The starting design was an 80-residue helical minibinder directed at gluconate 5-dehydrogenase.

Target sequence: MTTATVNENGAFGLKGRRALVTGSTGGLGLALAQALSRAGCDVMLSGLEASAKVQPQIDSIRLESDSIVAYRQADLSSIDGVNALVDATAKQLSGVDILVNNAVVRHFGPIADLSPENWEHGLAVNLSAAFYSTRRVLPAMRQNGFGRIFNMVSVYGLRGTPDRVGYVTAKAALIGLTRAVALENLDYDITCHALCPGSVLTPGTEERVEAMVAEGLDRAAAERRFLEGKQPSGRFVSTSSVADLLVFLCGPVAQDMTGSLLPVEGGWLAS

Starting binder: MSDEEVDEIRERLERVKRRYESNGDGDGDDNDELLEELKELMKRLVEYLKSSGGDDDEVRDLLEEVIDLMDAVIERKRSN

Predicted structure:
Amino acid sequence: MTTATVNENGAFGLKGRRALVTGSTGGLGLALAQALSRAGCDVMLSGLEASAKVQPQIDSIRLESDSIVAYRQADLSSIDGVNALVDATAKQLSGVDILVNNAVVRHFGPIADLSPENWEHGLAVNLSAAFYSTRRVLPAMRQNGFGRIFNMVSVYGLRGTPDRVGYVTAKAALIGLTRAVALENLDYDITCHALCPGSVLTPGTEERVEAMVAEGLDRAAAERRFLEGKQPSGRFVSTSSVADLLVFLCGPVAQDMTGSLLPVEGGWLAS
Amino acid sequence: MSDEEVDEIRERLERVKRRYESNGDGDGDDNDELLEELKELMKRLVEYLKSSGGDDDEVRDLLEEVIDLMDAVIERKRSN
């Protein structure tokens, strides 16, 4: 019997659990993979990039880990790409206990300018890939008696914004997928959640903020300006906050938490 | 990294590999020591690839060998 245990040394230990994190070559996805590895998971990272391009990120996690850290290049715009990724993970890590559906593609512009092809591509990556991966991992999770599934949504799954019609639609639809999967698995220790971050600090947003600091704003003022009309906290959501929540939800004490929408968004949804 | 440094790392990896193969399912302390030595070799190879711009096929192949053996040691620790 493989069972994750809570580790009183400051983290829930998930020793021996096997995790797949899609869209994990940078930003939030990389931080989620790193946190799972630190918690004792074997982790498969994935992205569109060739292995050589992401080697530094992967090796950085390996050097700090006593668990397997692997990477698989995968295009999740088709069922074949998703199934190949899941099957390779199950083979290389000897199973999948934790699935984080984080891969994303964004097409910007008003609805009139969004091509049907880019609409379908956005749905394929942002929505259907999560359905395919979840469908693929569930039989083994049921047989093994454990599973933790996370769909990375967004505040924009709960609120609209112009110029992102495909993204907003797919993120809202992931809420339905989350609820249905959770309710189908109540007889098992298998949970499914929608994590809904607000604006998260990434290298790209960091560069924008640093440009404002270089123009004379102090750091706090630059962040508040970037976040106008978004989270009222005036601060980016940290990747570690989202990651720590996710790691907690993987533990045995979270068995009865399922089907939830879990915002981490600095008061955005209360305003 | 000089040819001598690459040869040194290769020799250390071969010694680690022989120790791994001779230890079978092994003493847990031996596996911890193997993993620590493999991490040290990995650190040296990663540092070299950073400083050289990453364009050395021999060093990349050696790094892959180190990583493969690290994964094998990790798997062995779990089956005991």

All structures and effects on binding were computed rather than measured.

The binder engaged through its second and third helices. On helix 2, M42 lay against target D59, R62 and L63, and V46 against D59, all on one target helix. In the following target loop, D66 met binder L35 and formed a salt bridge with binder K39, which also hydrogen-bonded to the target S65 backbone. On helix 3, I67 rested on target R62, I74 spanned target D66, S67 and I68, and D71 and E75 flanked target I68. Binder R78 paired with D42 on a target strand.

## Round 1: position 75

Benchmarked against the starting design, the variant with E to R at position 75 ranked higher for predicted binding. The arginine kept the contact with target I68 and added a hydrogen bond to the target Q92 backbone, plausibly because it offered a long-reaching donor that glutamate lacked. This variant became the incumbent, the design to beat.

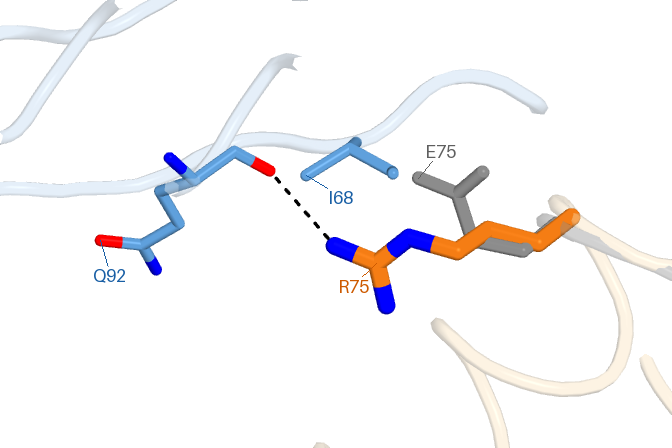
E to R at position 75 beside target I68 and Q92, with the old side chain gray, the new one orange and target residues blue. These views use one predicted model apiece and draw its polar contacts as dashes; the description keeps to bonds found in a majority of the models.

## Round 2: positions 39 and 67

With K to A at position 39 and I to T at position 67, the complex was predicted to be far looser than the incumbent's. The binder could not be placed reliably. Alanine could not reproduce the lysine's bonds to target S65 and D66, and threonine offered target R62 less nonpolar surface, so either mutation could have contributed.

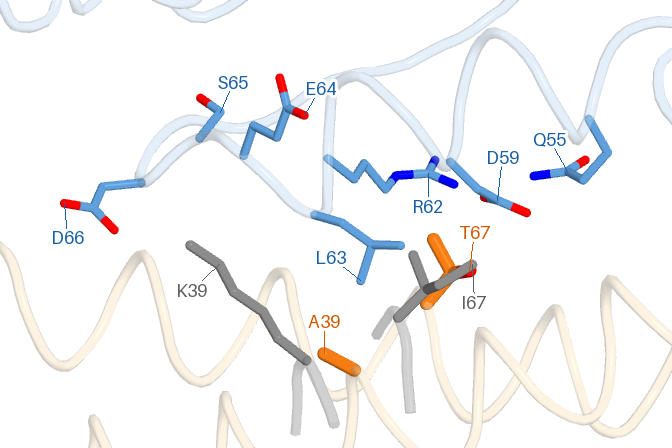
K to A at position 39 and I to T at position 67, with target residues including R62, S65 and D66.

## Round 3: positions 60 and 64

Introduced together, R to H at position 60 and E to N at position 64 were a predicted improvement, and both were kept. Neither original helix 3 residue had held a contact, whereas both replacements grazed target Q55. Their polar groups may have suited its amide, although such light contacts explained little.

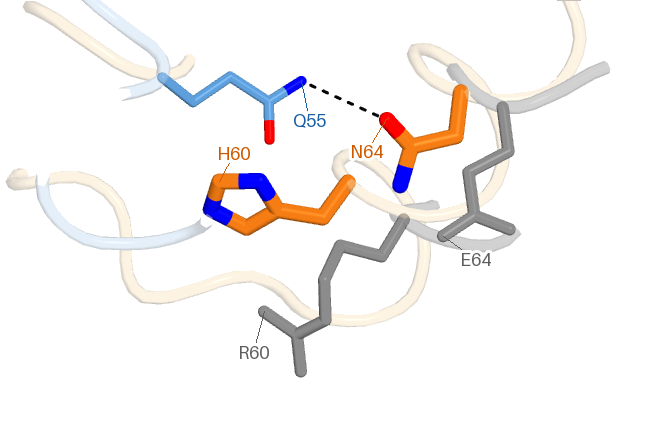
R to H at position 60 and E to N at position 64, near target Q55.

## Round 4: position 61

For D to A at position 61, the computed verdict was neutral. Neither side chain at this helix 3 site engaged the target, and the incumbent stood.

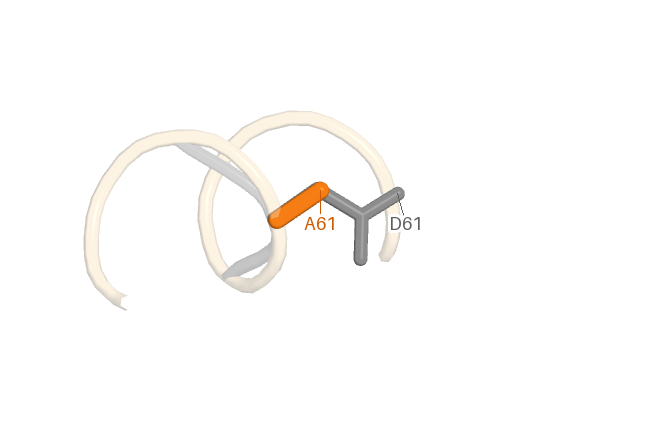
D to A at position 61, with no target residue close enough to draw.

## Round 5: positions 74 and 78

Against the incumbent, I to E at position 74 with R to D at position 78 ranked far lower for predicted binding. No dependable binding geometry emerged. The pair removed the isoleucine covering the target loop and the arginine paired with target D42. Their acidic replacements were probably repelled by target D42 and D66.

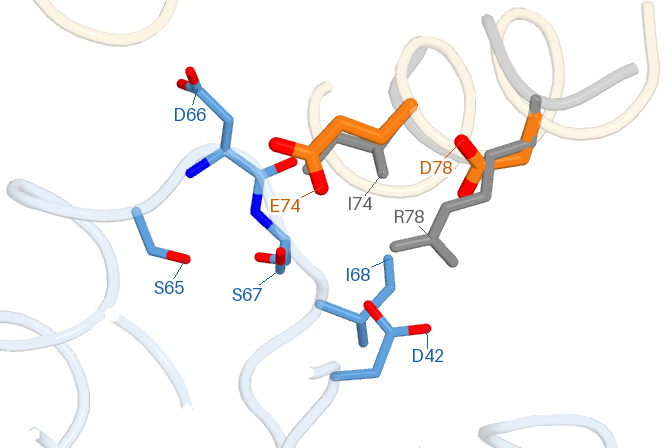
I to E at position 74 and R to D at position 78, laid onto the earlier design's pose near target D42 and S65 through I68.

## Round 6: position 70

The complex bearing M to Q at position 70 was expected to be looser than the incumbent's. This helix 3 methionine had brushed target R62, but glutamine held no contact. Binder M42 also lost target D59, and binder I74 lost target D66, suggesting that methionine supported the surrounding packing better than a polar amide.

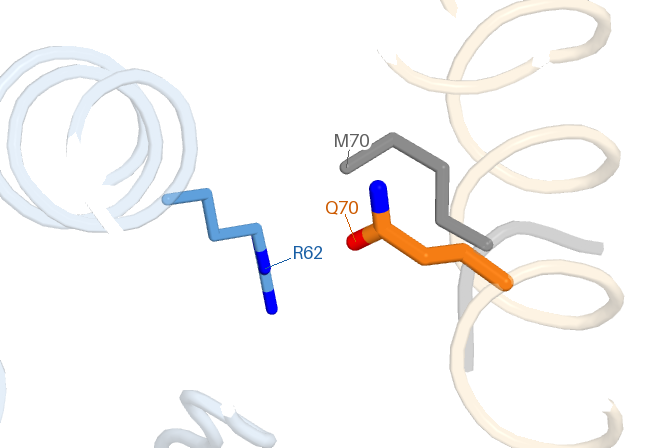
M to Q at position 70, near target R62.

## Round 7: positions 63 and 71

In helix 3, L to A at position 63 with D to T at position 71 was a predicted setback. Binder L63 had skimmed target Q55 and D59, while alanine reached only Q55. Threonine retained the contact with target I68. Binder H60 gained a hydrogen bond to target Q55, but binder M42 lost target R62. Neither mutation could be singled out.

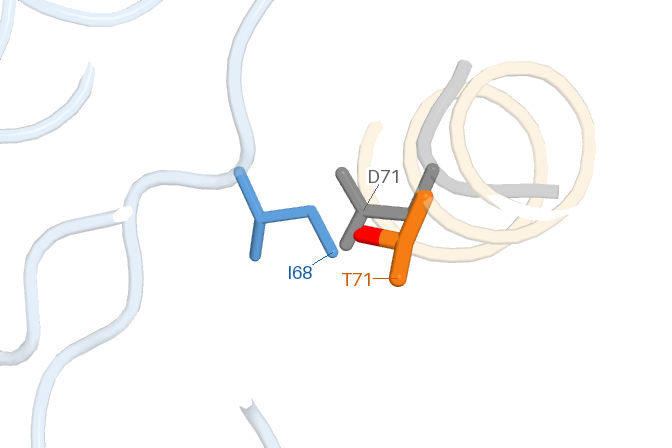
D to T at position 71, beside target I68.

## Round 8: position 35

For L to P at position 35, the computed verdict was a loss. The leucine's contact with target D66 disappeared, as did those of binder M42 with target D59 and binder I74 with target D66. Proline, lacking a backbone hydrogen-bond donor, may have distorted helix 2.

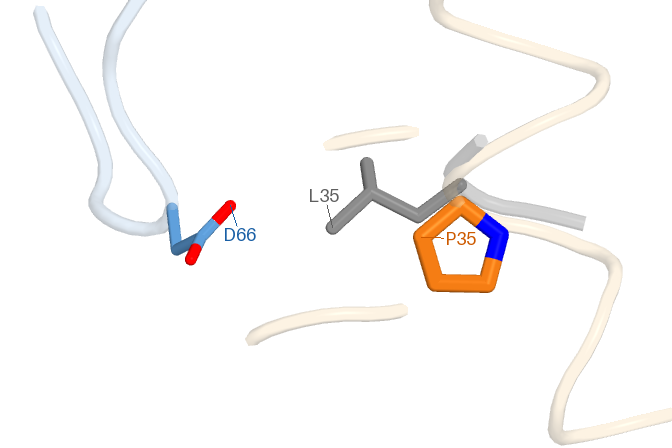
L to P at position 35, near target D66.

## Round 9: position 40

The variant with E to A at position 40 ranked about level with the incumbent for predicted binding and was not kept. Although next to binder K39, neither residue maintained a target contact.

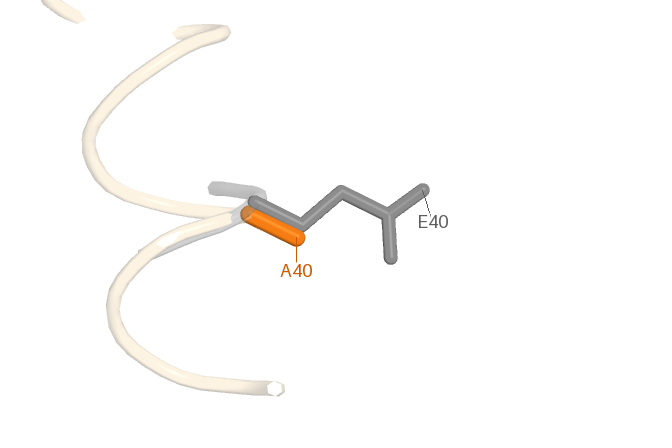
E to A at position 40, with no target residue in drawing range.

## Round 10: positions 67, 70 and 71

With I to V at position 67, M to L at position 70 and D to T at position 71, the modelled complex was likely looser than the incumbent's. Valine and threonine preserved the contacts with target R62 and I68, respectively, but leucine lost methionine's light touch on R62. Binder L63 settled against target Q55, while binder I74 left target D66 and S67. As in round 6, replacing M70 coincided with poorer loop packing, though its effect was not isolated here.

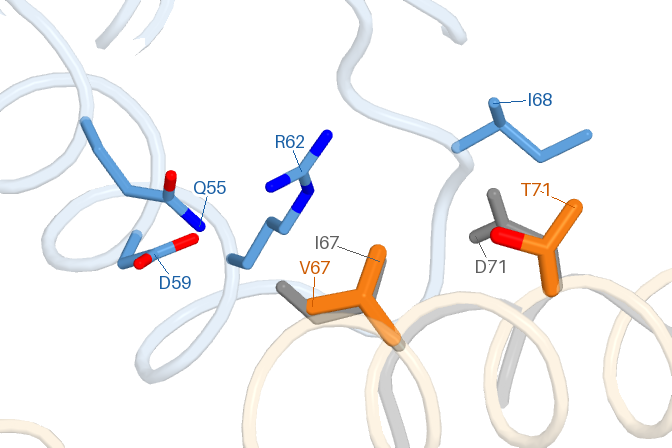
I to V at position 67 and D to T at position 71, with target Q55, D59, R62 and I68.

## Round 11: positions 64 and 78

Together, N to S at position 64 and R to T at position 78 were a large setback for predicted binding. Serine gave up the faint contact with target Q55, and threonine the salt bridge to target D42. The charge pair seemed the costlier loss, although R78 was not mutated alone.

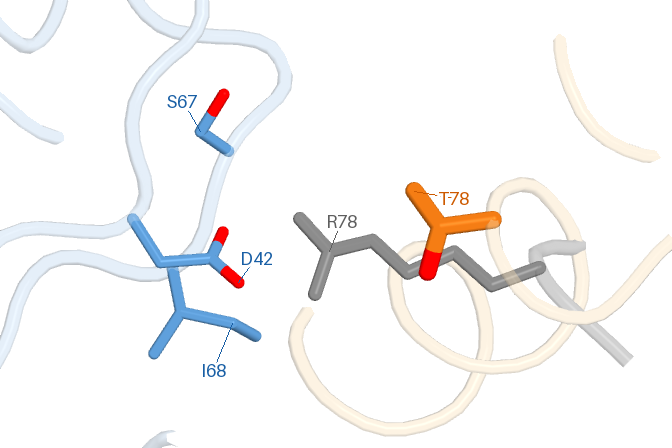
R to T at position 78, with target D42, S67 and I68.

## Round 12: positions 42, 63 and 67

For M to L at position 42, L to A at position 63 and I to V at position 67, the computed verdict was a gain, and all were carried forward. Each position kept its target partners. Elsewhere, binder K43 met target L63, and binder K50 lay against target P56 and hydrogen-bonded to S60. More compact side chains may have let helix 2 settle closer. The alanine and valine had each appeared in a losing variant with T71, so context evidently mattered.

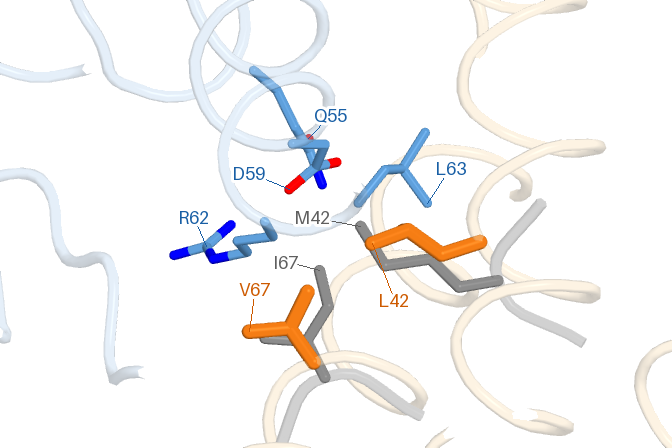
M to L at position 42 and I to V at position 67, with target Q55, D59, R62 and L63.

## Round 13: position 30

Benchmarked against the incumbent, D to I at position 30 ranked about equally for predicted binding and was dropped. This helix 2 site had no lasting target contact before or after.

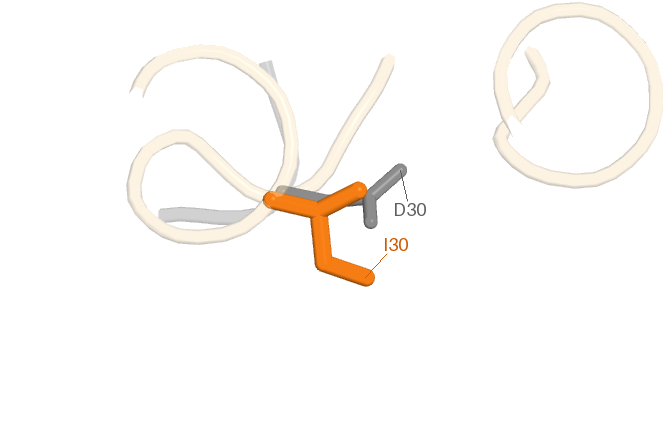
D to I at position 30, with no target residue near enough to show.

## Round 14: position 2

With S to T at position 2, the modelled complex was likely no different from the incumbent's. Neither residue at this loop site engaged the target, and serine stayed.

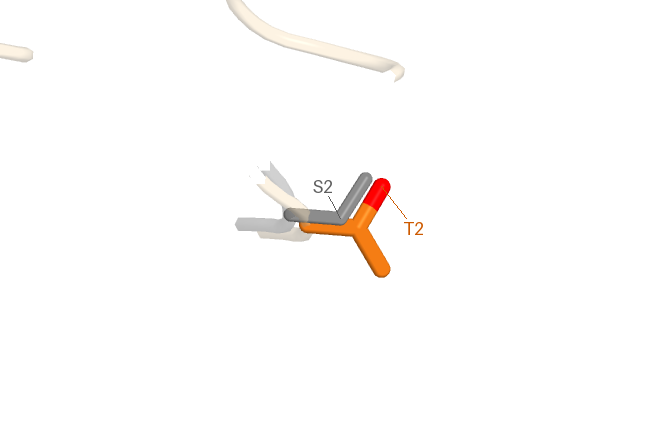
S to T at position 2, with no target residue close enough to appear.

## Round 15: positions 49 and 54

Introducing L to M at position 49 and G to L at position 54 improved predicted binding, and both were kept. On helix 2, L49 had only grazed target P56, whereas methionine lay against Q55 and P56. In the adjoining binder loop, leucine exchanged glycine's faint contact with target A52 for packing against P56. Covering the nonpolar proline ring plausibly helped. Binder K77 also gained a salt bridge to target D66, while binder L42 lost target R62.

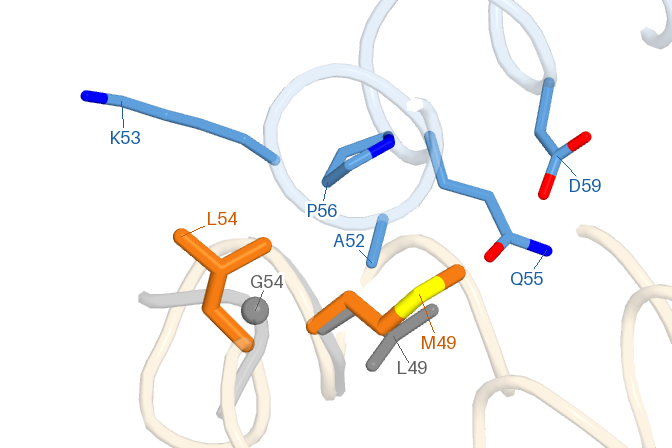
L to M at position 49 and G to L at position 54, with target residues including A52, Q55 and P56.

## The resulting design

The best design combined the mutations of rounds 1, 3, 12 and 15. It ranked far above the start for predicted binding, with a confidently modelled interface.

Final binder: MSDEEVDEIRERLERVKRRYESNGDGDGDDNDELLEELKELLKRLVEYMKSSGLDDDEVHDLANEVVDLMDAVIRRKRSN

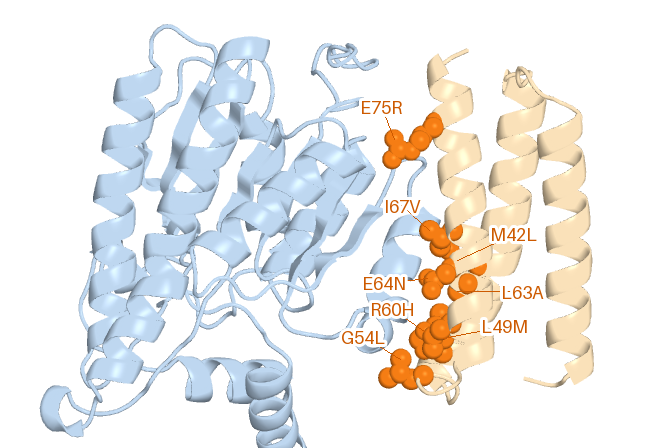
The whole final complex, with the target pale blue, the binder pale orange and side chains that differ from the start as orange spheres.

The predictions favored positive side chains facing the target's acids, with binder K39 and K77 at D66 and binder R78 at D42, plus binder R75 reaching the target Q92 backbone. Along the target helix, they favored nonpolar binder residues: compact L42, V46 and V67 near target D59, R62 and L63, and M49 and L54 over target P56. Polar binder H60 and N64 ultimately hydrogen-bonded to target Q55, while nonpolar binder L35 and I74 covered the target loop, apparently supported by M70.

The predictions disfavored proline at binder position 35, glutamine at 70, and combinations that removed K39 or R78, put acids at 74 and 78, or included threonine at 71. Mutations at 2, 30, 40 and 61, which held no target contacts, made little difference.